# Reshaping an antibody against a carrier domain

The target is the carrier domain of nonribosomal peptide synthetase 7 from Gibberella zeae: TESEYITRTLWAAVLGVDADRIDRHDNFFDIGGDSIIAMKLVAAAKVKGFQIRVLDIFENPVLFKMAVVAQHQT

The starting binder is an antibody Fv: VH: QVQLVQSGAEVKKPGSSVKVSCKASGYTFTDFLINWVRQAPGQGLEYLGIIFPGISYTNYNEKFKGRVTITADKSTSTAYMELSSLRSEDTAVYYCARLLTDDTDDEWYIDVWGQGTMVTVSS VL: DVVMTQSPLSLPVTLGQPASISCRSSQSLLLLEGLTFLYWFQQRPGQSPRRLIYQASNLDSGVPDRFSGSGSGTDFTLKISRVEAEDVGVYYCMQEWKLPLTFGQGTKLEIK

Predicted starting complex, target first:
Amino acid sequence: TESEYITRTLWAAVLGVDADRIDRHDNFFDIGGDSIIAMKLVAAAKVKGFQIRVLDIFENPVLFKMAVVAQHQT
Amino acid sequence: QVQLVQSGAEVKKPGSSVKVSCKASGYTFTDFLINWVRQAPGQGLEYLGIIFPGISYTNYNEKFKGRVTITADKSTSTAYMELSSLRSEDTAVYYCARLLTDDTDDEWYIDVWGQGTMVTVSS
Amino acid sequence: DVVMTQSPLSLPVTLGQPASISCRSSQSLLLLEGLTFLYWFQQRPGQSPRRLIYQASNLDSGVPDRFSGSGSGTDFTLKISRVEAEDVGVYYCMQEWKLPLTFGQGTKLEIK
């Protein structure tokens, strides 16, 4: 989906990996995420007009689930 | 109105433990990260660890090799840092700090530090 | 770990004159335009650190406009256009690019 595409792009930027290497079932924290990277994700999303909170990331760490939560808040 | 108030100064012997408290007020405690930093006399700042009280997420600086434990009590809006097996090198002022907000534009980066807690380790 | 290097470590300045402090990171702190994870703190004698600049160039609330920050992905500068007596203290840069959070060594600003 469009939200999954945007979310994947944001993950790629903050994790420093190619978007093509990110699967929709990946867990943010399993592929290198942490609390600081989560805060960077929030900041990057805001620049793109996309709203997500740090708590949302910890509660929904799987890409396609995180994309649903972010879509609902924009 | 946002405040972090720390427990008082402590004098400890080598090999013992110290637990410093950091009581938060004026904001939703579970929504923000609490960072712990220390400063030895006449020296710079050193990261100890971080906690996200909402989900009890923690990260510790590996330099301390499990001597640091950071916890939070949501019911009292208080974070704690415990340092065990104290050495004279652990003599420092210990700070808690809230580093980020993810709310509105200007409030996103409001930084709040506790007043500091002097811990002196001497034989 | 990201290494933060400050210069100078000691900065004696004549009252009313400008001051400039450099900070260099061992890796880029730039994510996107306007998002650079570099922060400046001031610590007055006997006090807790106070944030001055966030995201490399944005002045924190209540900080006098004689302070400014600038920089690229690895090279950053804190400037004070006109030093006042209240500016005495130690200045630190800090990165929030990755854990562990790391600080520069500090720059002690003194009135000579």

Binder residues are marked HC (heavy chain) or LC (light chain), and unmarked residues are the target's. Numbering runs sequentially along each chain.

The site is mostly helical. The HC initially covers S35, M39, V54, L55 and F58, while the LC meets V14, I36, K40, A43, A44 and V47. All structures and binding changes here are computed, not measured.

## HC I55F

Does HC I55F give the target a stronger partner than the starting design?

Yes, a stronger one is predicted, and it becomes the running best. Isoleucine reaches only F58, whereas phenylalanine lies against L55, F58 and E59. HC Y57 gains a hydrogen bond to S35, and HC D102 loses one to the V54 backbone. The broader ring probably covers this largely nonpolar patch better.

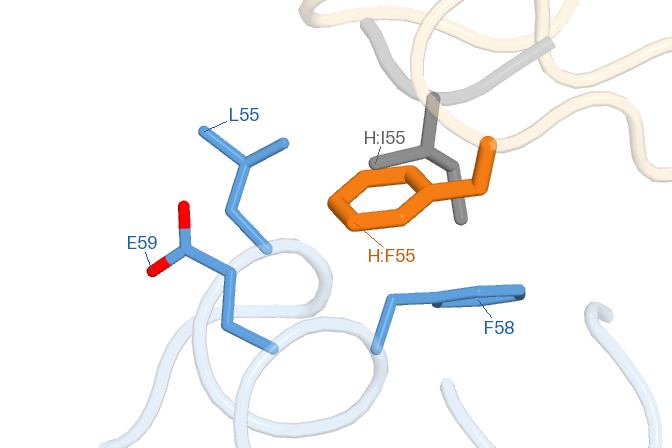
HC I55F beside L55, F58 and E59, with the old side chain gray, the new one orange and target residues blue. Throughout, dashed lines are the polar contacts of just the one model drawn; the description keeps to bonds found in a majority of the models.

## HC D31Y, LC L32W, LC L99Q

Do these replacements improve recognition of the target?

No, predicted recognition is about the same, so the running best stands. LC W32 spreads over T9, L10, A13, A44 and K48, where leucine has no stable contact. LC Q99 keeps I36 and hydrogen-bonds to S35, and HC position 31 stays against L55. Losses elsewhere at S35 and V14 may offset the gains.

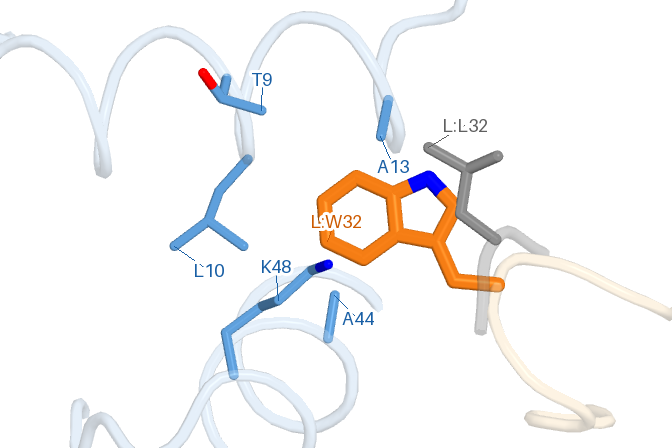
LC L32W with T9, L10, A13, A44 and K48.

## HC F52Y, HC Y57I, HC L99Y, LC L35M

Could this step weaken the interaction?

Yes, it is predicted to weaken it greatly, and is dropped. The outgoing residues span the site, touching S35, M39, V47 and F58, among others. The variant cannot be placed reliably on the target, so no new contacts explain the loss.

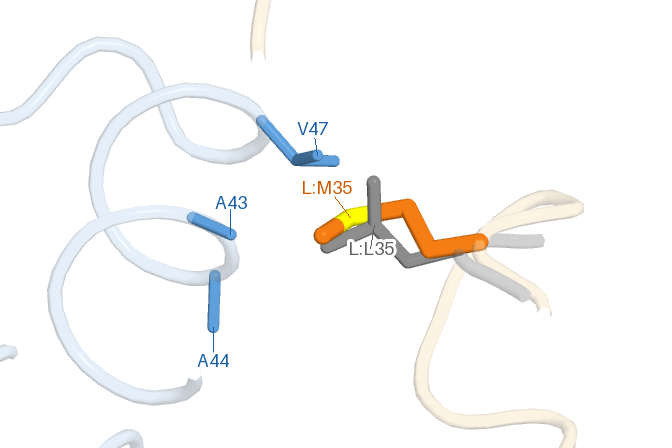
LC L35M with A43, A44 and V47.

## HC T30L, HC F52I, LC L35V

Would these replacements hurt how the binder sticks?

Yes, they are predicted to hurt, and are not kept. HC I52 holds F58 but gives up V54 and L55. LC V35 only grazes A43 and V47, where leucine rests on both and on A44. HC position 30 remains marginal. The smaller side chains plausibly fall short of their nonpolar patches.

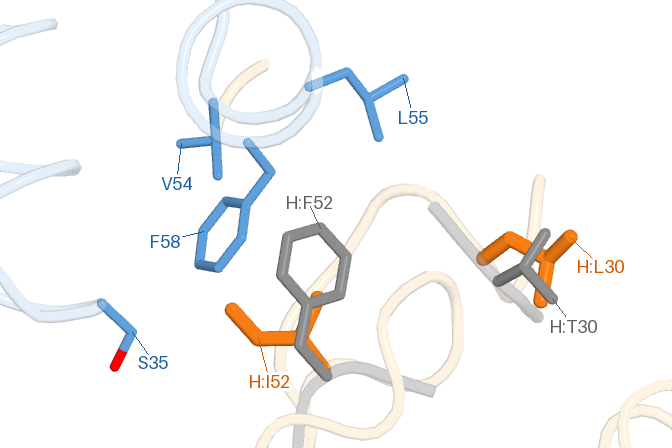
HC F52I and HC T30L with S35, V54, L55 and F58.

## HC L33F, HC F52Y, HC D102F, LC K98Q

Would you call the result of this step a stronger or weaker binder?

Stronger, by prediction, and all four carry forward. HC F33 extends leucine's contact with S35 to M39, V54 and F58. HC Y52 keeps V54 and F58 and hydrogen-bonds to the L55 backbone. HC F102 settles on V54, where aspartate has no lasting contact, while LC position 98 still just brushes I36. Fuller aromatic coverage may explain the gain, though no replacement is isolated.

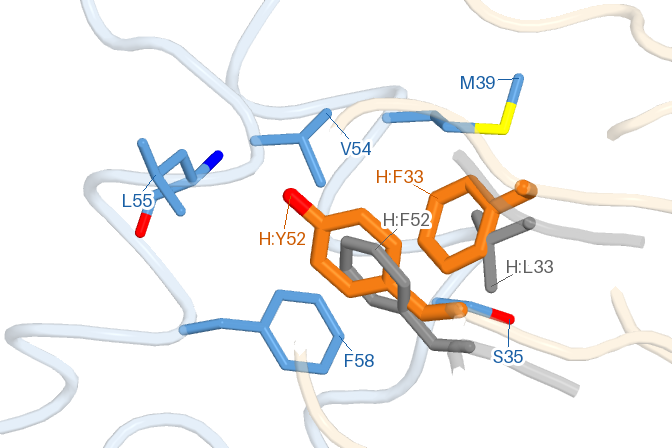
HC L33F and HC F52Y with S35, M39, V54, L55 and F58.

## HC F55R, LC L99Y, LC L101V

True or false: this variant no longer binds as well as the running best?

True, it is expected to bind less well, and is set aside. HC R55 hydrogen-bonds to the F58 backbone but loses L55. LC Y99 adds a hydrogen bond to S35, while the shorter LC V101 nearly lets go of I36. The new bonds apparently do not repay the lost nonpolar contact.

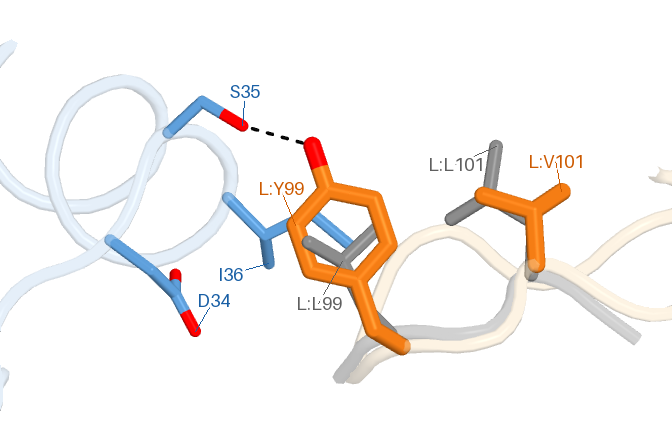
LC L99Y and LC L101V with D34, S35 and I36.

## HC F55K

Could you check whether HC F55K gives the target a stronger partner?

It gives a weaker one in the prediction, so phenylalanine stays. Lysine keeps F58 and forms a salt bridge with E59, but loses L55, as arginine does. A surface charge pair competes with water, and here seems worth less than the ring.

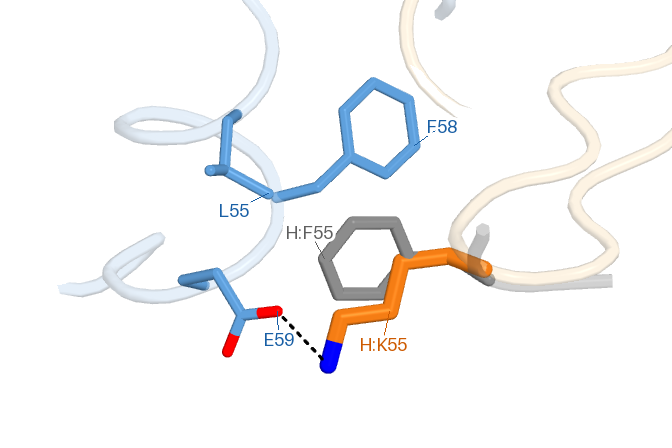
HC F55K with L55, F58 and E59.

## HC L100V, HC D103N, HC Y109F, LC L31S

Does this combination confer improved recognition?

No, modelled recognition worsens, and the running best stands. HC V100 loses M39, and LC S31 loses V14. HC position 103 shifts a faint contact from R53 to K46, and HC position 109 remains unengaged. Serine may be too small and polar for V14, but its effect is not separated from the others.

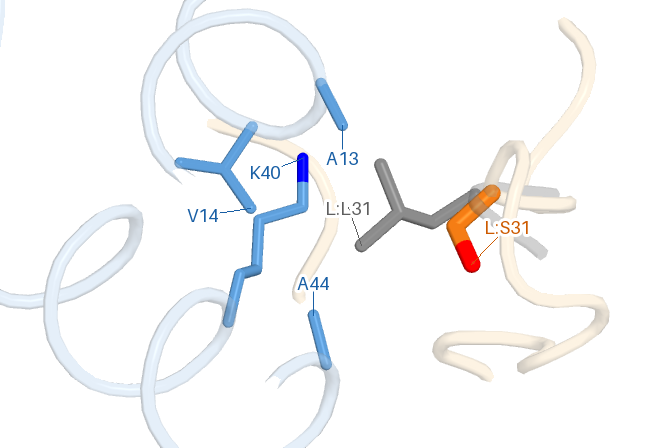
LC L31S with A13, V14, K40 and A44.

## HC L100D

Could HC L100D weaken the interaction?

Unlikely; predicted binding stays similar, and the running best is unchanged. Aspartate only skims M39, which leucine lies against, while HC D103 gains contact with R53. Leucine therefore looks dispensable here.

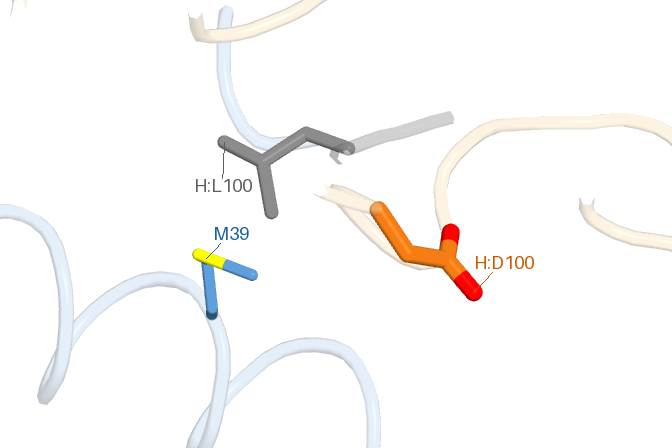
HC L100D with M39.

## HC Y57N, HC D103E, LC L31T, LC L99F

Would this step hurt the binder's grip?

Yes, it is predicted to hurt, and is discarded. HC N57 keeps F58 and bonds to S35, but loses tyrosine's hydrogen bond to the S35 backbone. LC F99 keeps I36 without D34, and HC E103 stays peripheral. LC T31 loses V14 while LC L32 leaves A44, echoing the serine variant and suggesting that leucine helps seat this loop.

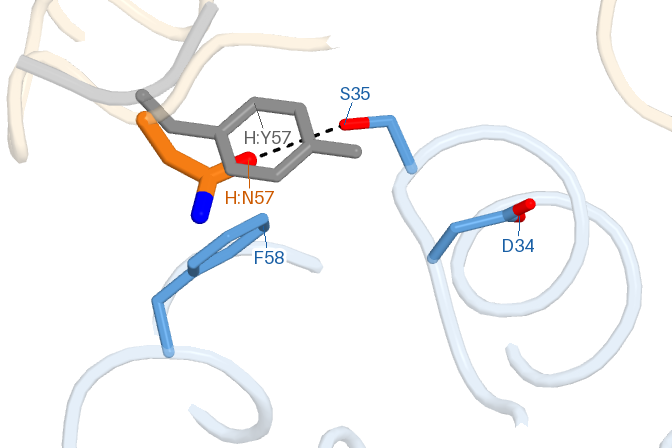
HC Y57N with D34, S35 and F58.

## HC Y109E

With HC Y109E, would you call the binder stronger or weaker?

Neither; it is computed to be comparable, and tyrosine stays. Neither side chain engages the target consistently, which probably explains why the charge is tolerated.

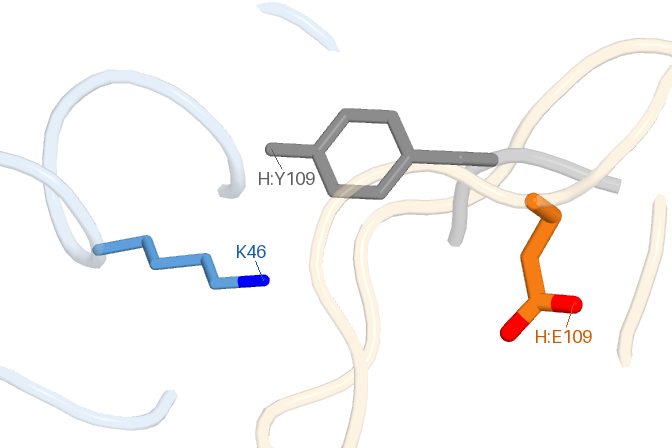
HC Y109E with K46.

## HC Y57K, HC L100D, LC E96M

True or false: these replacements leave binding below that of the running best?

False; predicted binding improves, and all three are kept. HC K57 retains F58 but loses S35, HC D100 loosens on M39, and LC M96 brushes I36, M39 and K40 just as glutamate does. These contacts do not explain the gain. Since HC L100D alone is neutral, the other replacements or the combination are likelier causes.

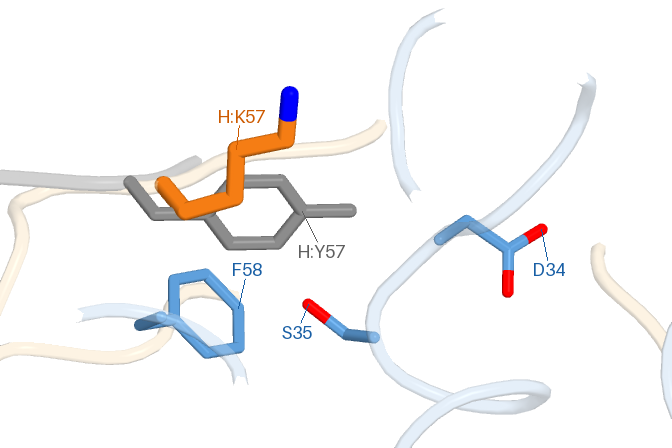
HC Y57K with D34, S35 and F58.

## HC T101N, HC E107G, HC I110E, LC E33P

Does this set give the target a stronger partner than the running best?

Yes, a stronger one is predicted, and it becomes the running best. HC N101 loses a faint contact with M39, LC P33 gains one with V47, and the other two remain unengaged. Elsewhere, HC F33 regains F58, HC N59 hydrogen-bonds to the S35 backbone, and LC L32 reaches K48. The benefit may be indirect, through loop shape.

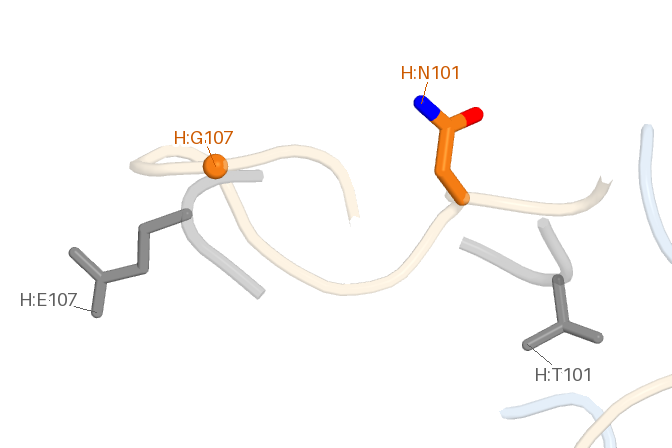
HC T101N and HC E107G, with the old binder laid onto the new pose.

## HC F55I, HC D100Y, LC L31R

Does this step improve recognition?

No, predicted recognition worsens sharply, and nothing is kept. HC I55 holds F58 but loses E59, HC Y100 leaves M39, and LC R31 gives up A13 and V14. This fits the earlier signs favoring HC F55 and LC L31, though each replacement's share is unknown.

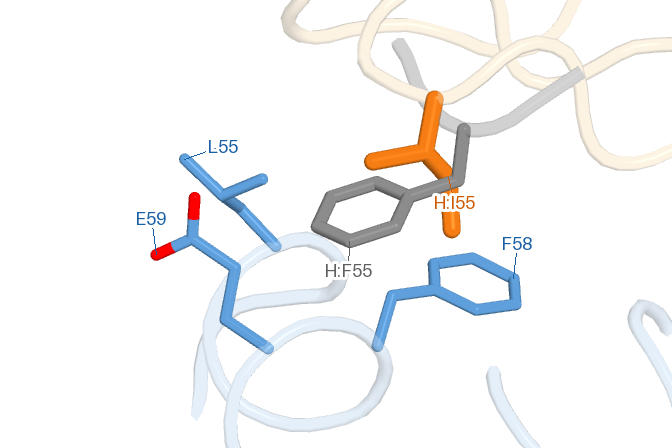
HC F55I with L55, F58 and E59.

## HC F33E, HC Y52N, HC D100V, LC P33L

Could these replacements weaken the interaction?

Yes, weaker binding is expected, so the running best stands. HC E33 hydrogen-bonds to S35 but loses V54 and F58, and HC N52 also loses V54. HC V100 only grazes M39, LC L33 drifts from V47, and HC N59 loses its bonds to S35. Polar side chains seem poor substitutes for the rings over V54.

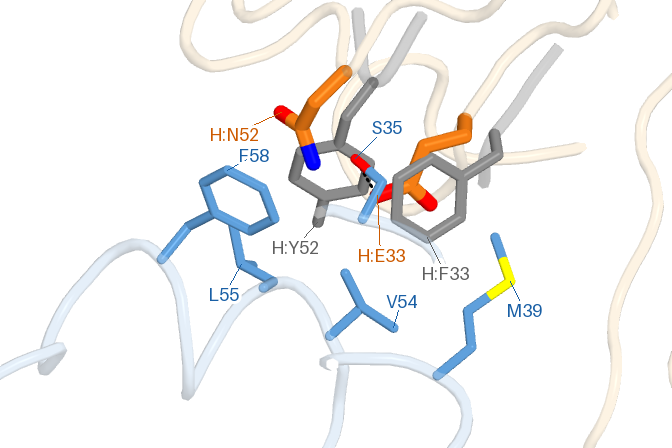
HC F33E and HC Y52N with S35, M39, V54, L55 and F58.

## HC K57F, HC D105L, LC L31Y, LC W97Q

Would this combination hurt how the binder sticks?

Yes, it is predicted to hurt badly, and is dropped. HC F57 adds D34, but HC L105 trades a salt bridge with K46 for contact with Q51. LC Y31 moves from A13 and V14 to K40. LC Q97 adds a hydrogen bond to K40 but lacks tryptophan's packing against it. Any of these losses, or the LC's retreat from V47, could contribute.

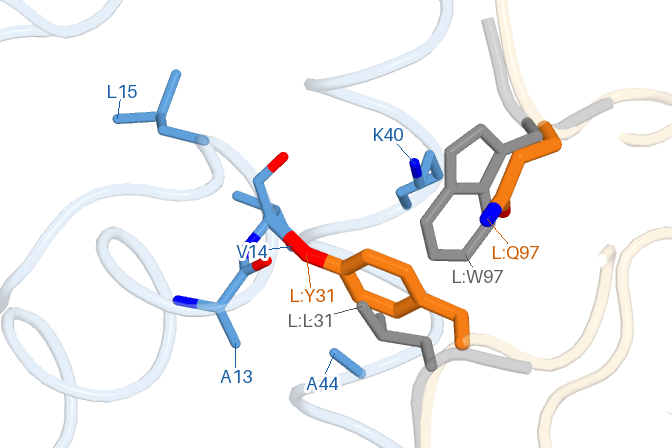
LC L31Y and LC W97Q with A13, V14, L15, K40 and A44.

## The final design and what the target wants

The best design comes from the thirteenth step and is predicted to bind far better than the start: VH: QVQLVQSGAEVKKPGSSVKVSCKASGYTFTDFFINWVRQAPGQGLEYLGIIYPGFSKTNYNEKFKGRVTITADKSTSTAYMELSSLRSEDTAVYYCARLDNFDTDDGWYEDVWGQGTMVTVSS VL: DVVMTQSPLSLPVTLGQPASISCRSSQSLLLLPGLTFLYWFQQRPGQSPRRLIYQASNLDSGVPDRFSGSGSGTDFTLKISRVEAEDVGVYYCMQMWQLPLTFGQGTKLEIK

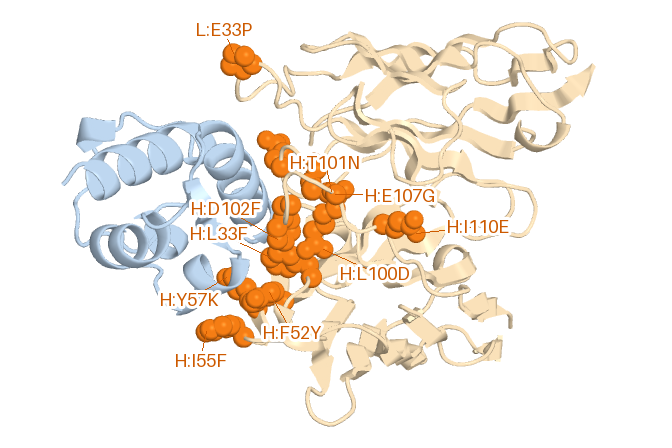
The final complex, with the target pale blue, the binder pale orange and side chains that differ from the start as orange spheres.

The predictions favor aromatic side chains over M39, V54 and F58, supplied by HC F33, HC Y52, HC F55 and HC F102. Only HC F55 is supported by single replacements. They also favor keeping the leucines: LC L31 on A13 and V14, LC L35 on A43, A44 and V47, and LC L99 and LC L101 on I36. LC W97 lies against K40, HC N59 hydrogen-bonds to S35, and HC D105 pairs with K46.

The modelled results argue against shortening those leucines or exchanging those rings for polar side chains, even when a new hydrogen bond or salt bridge appears.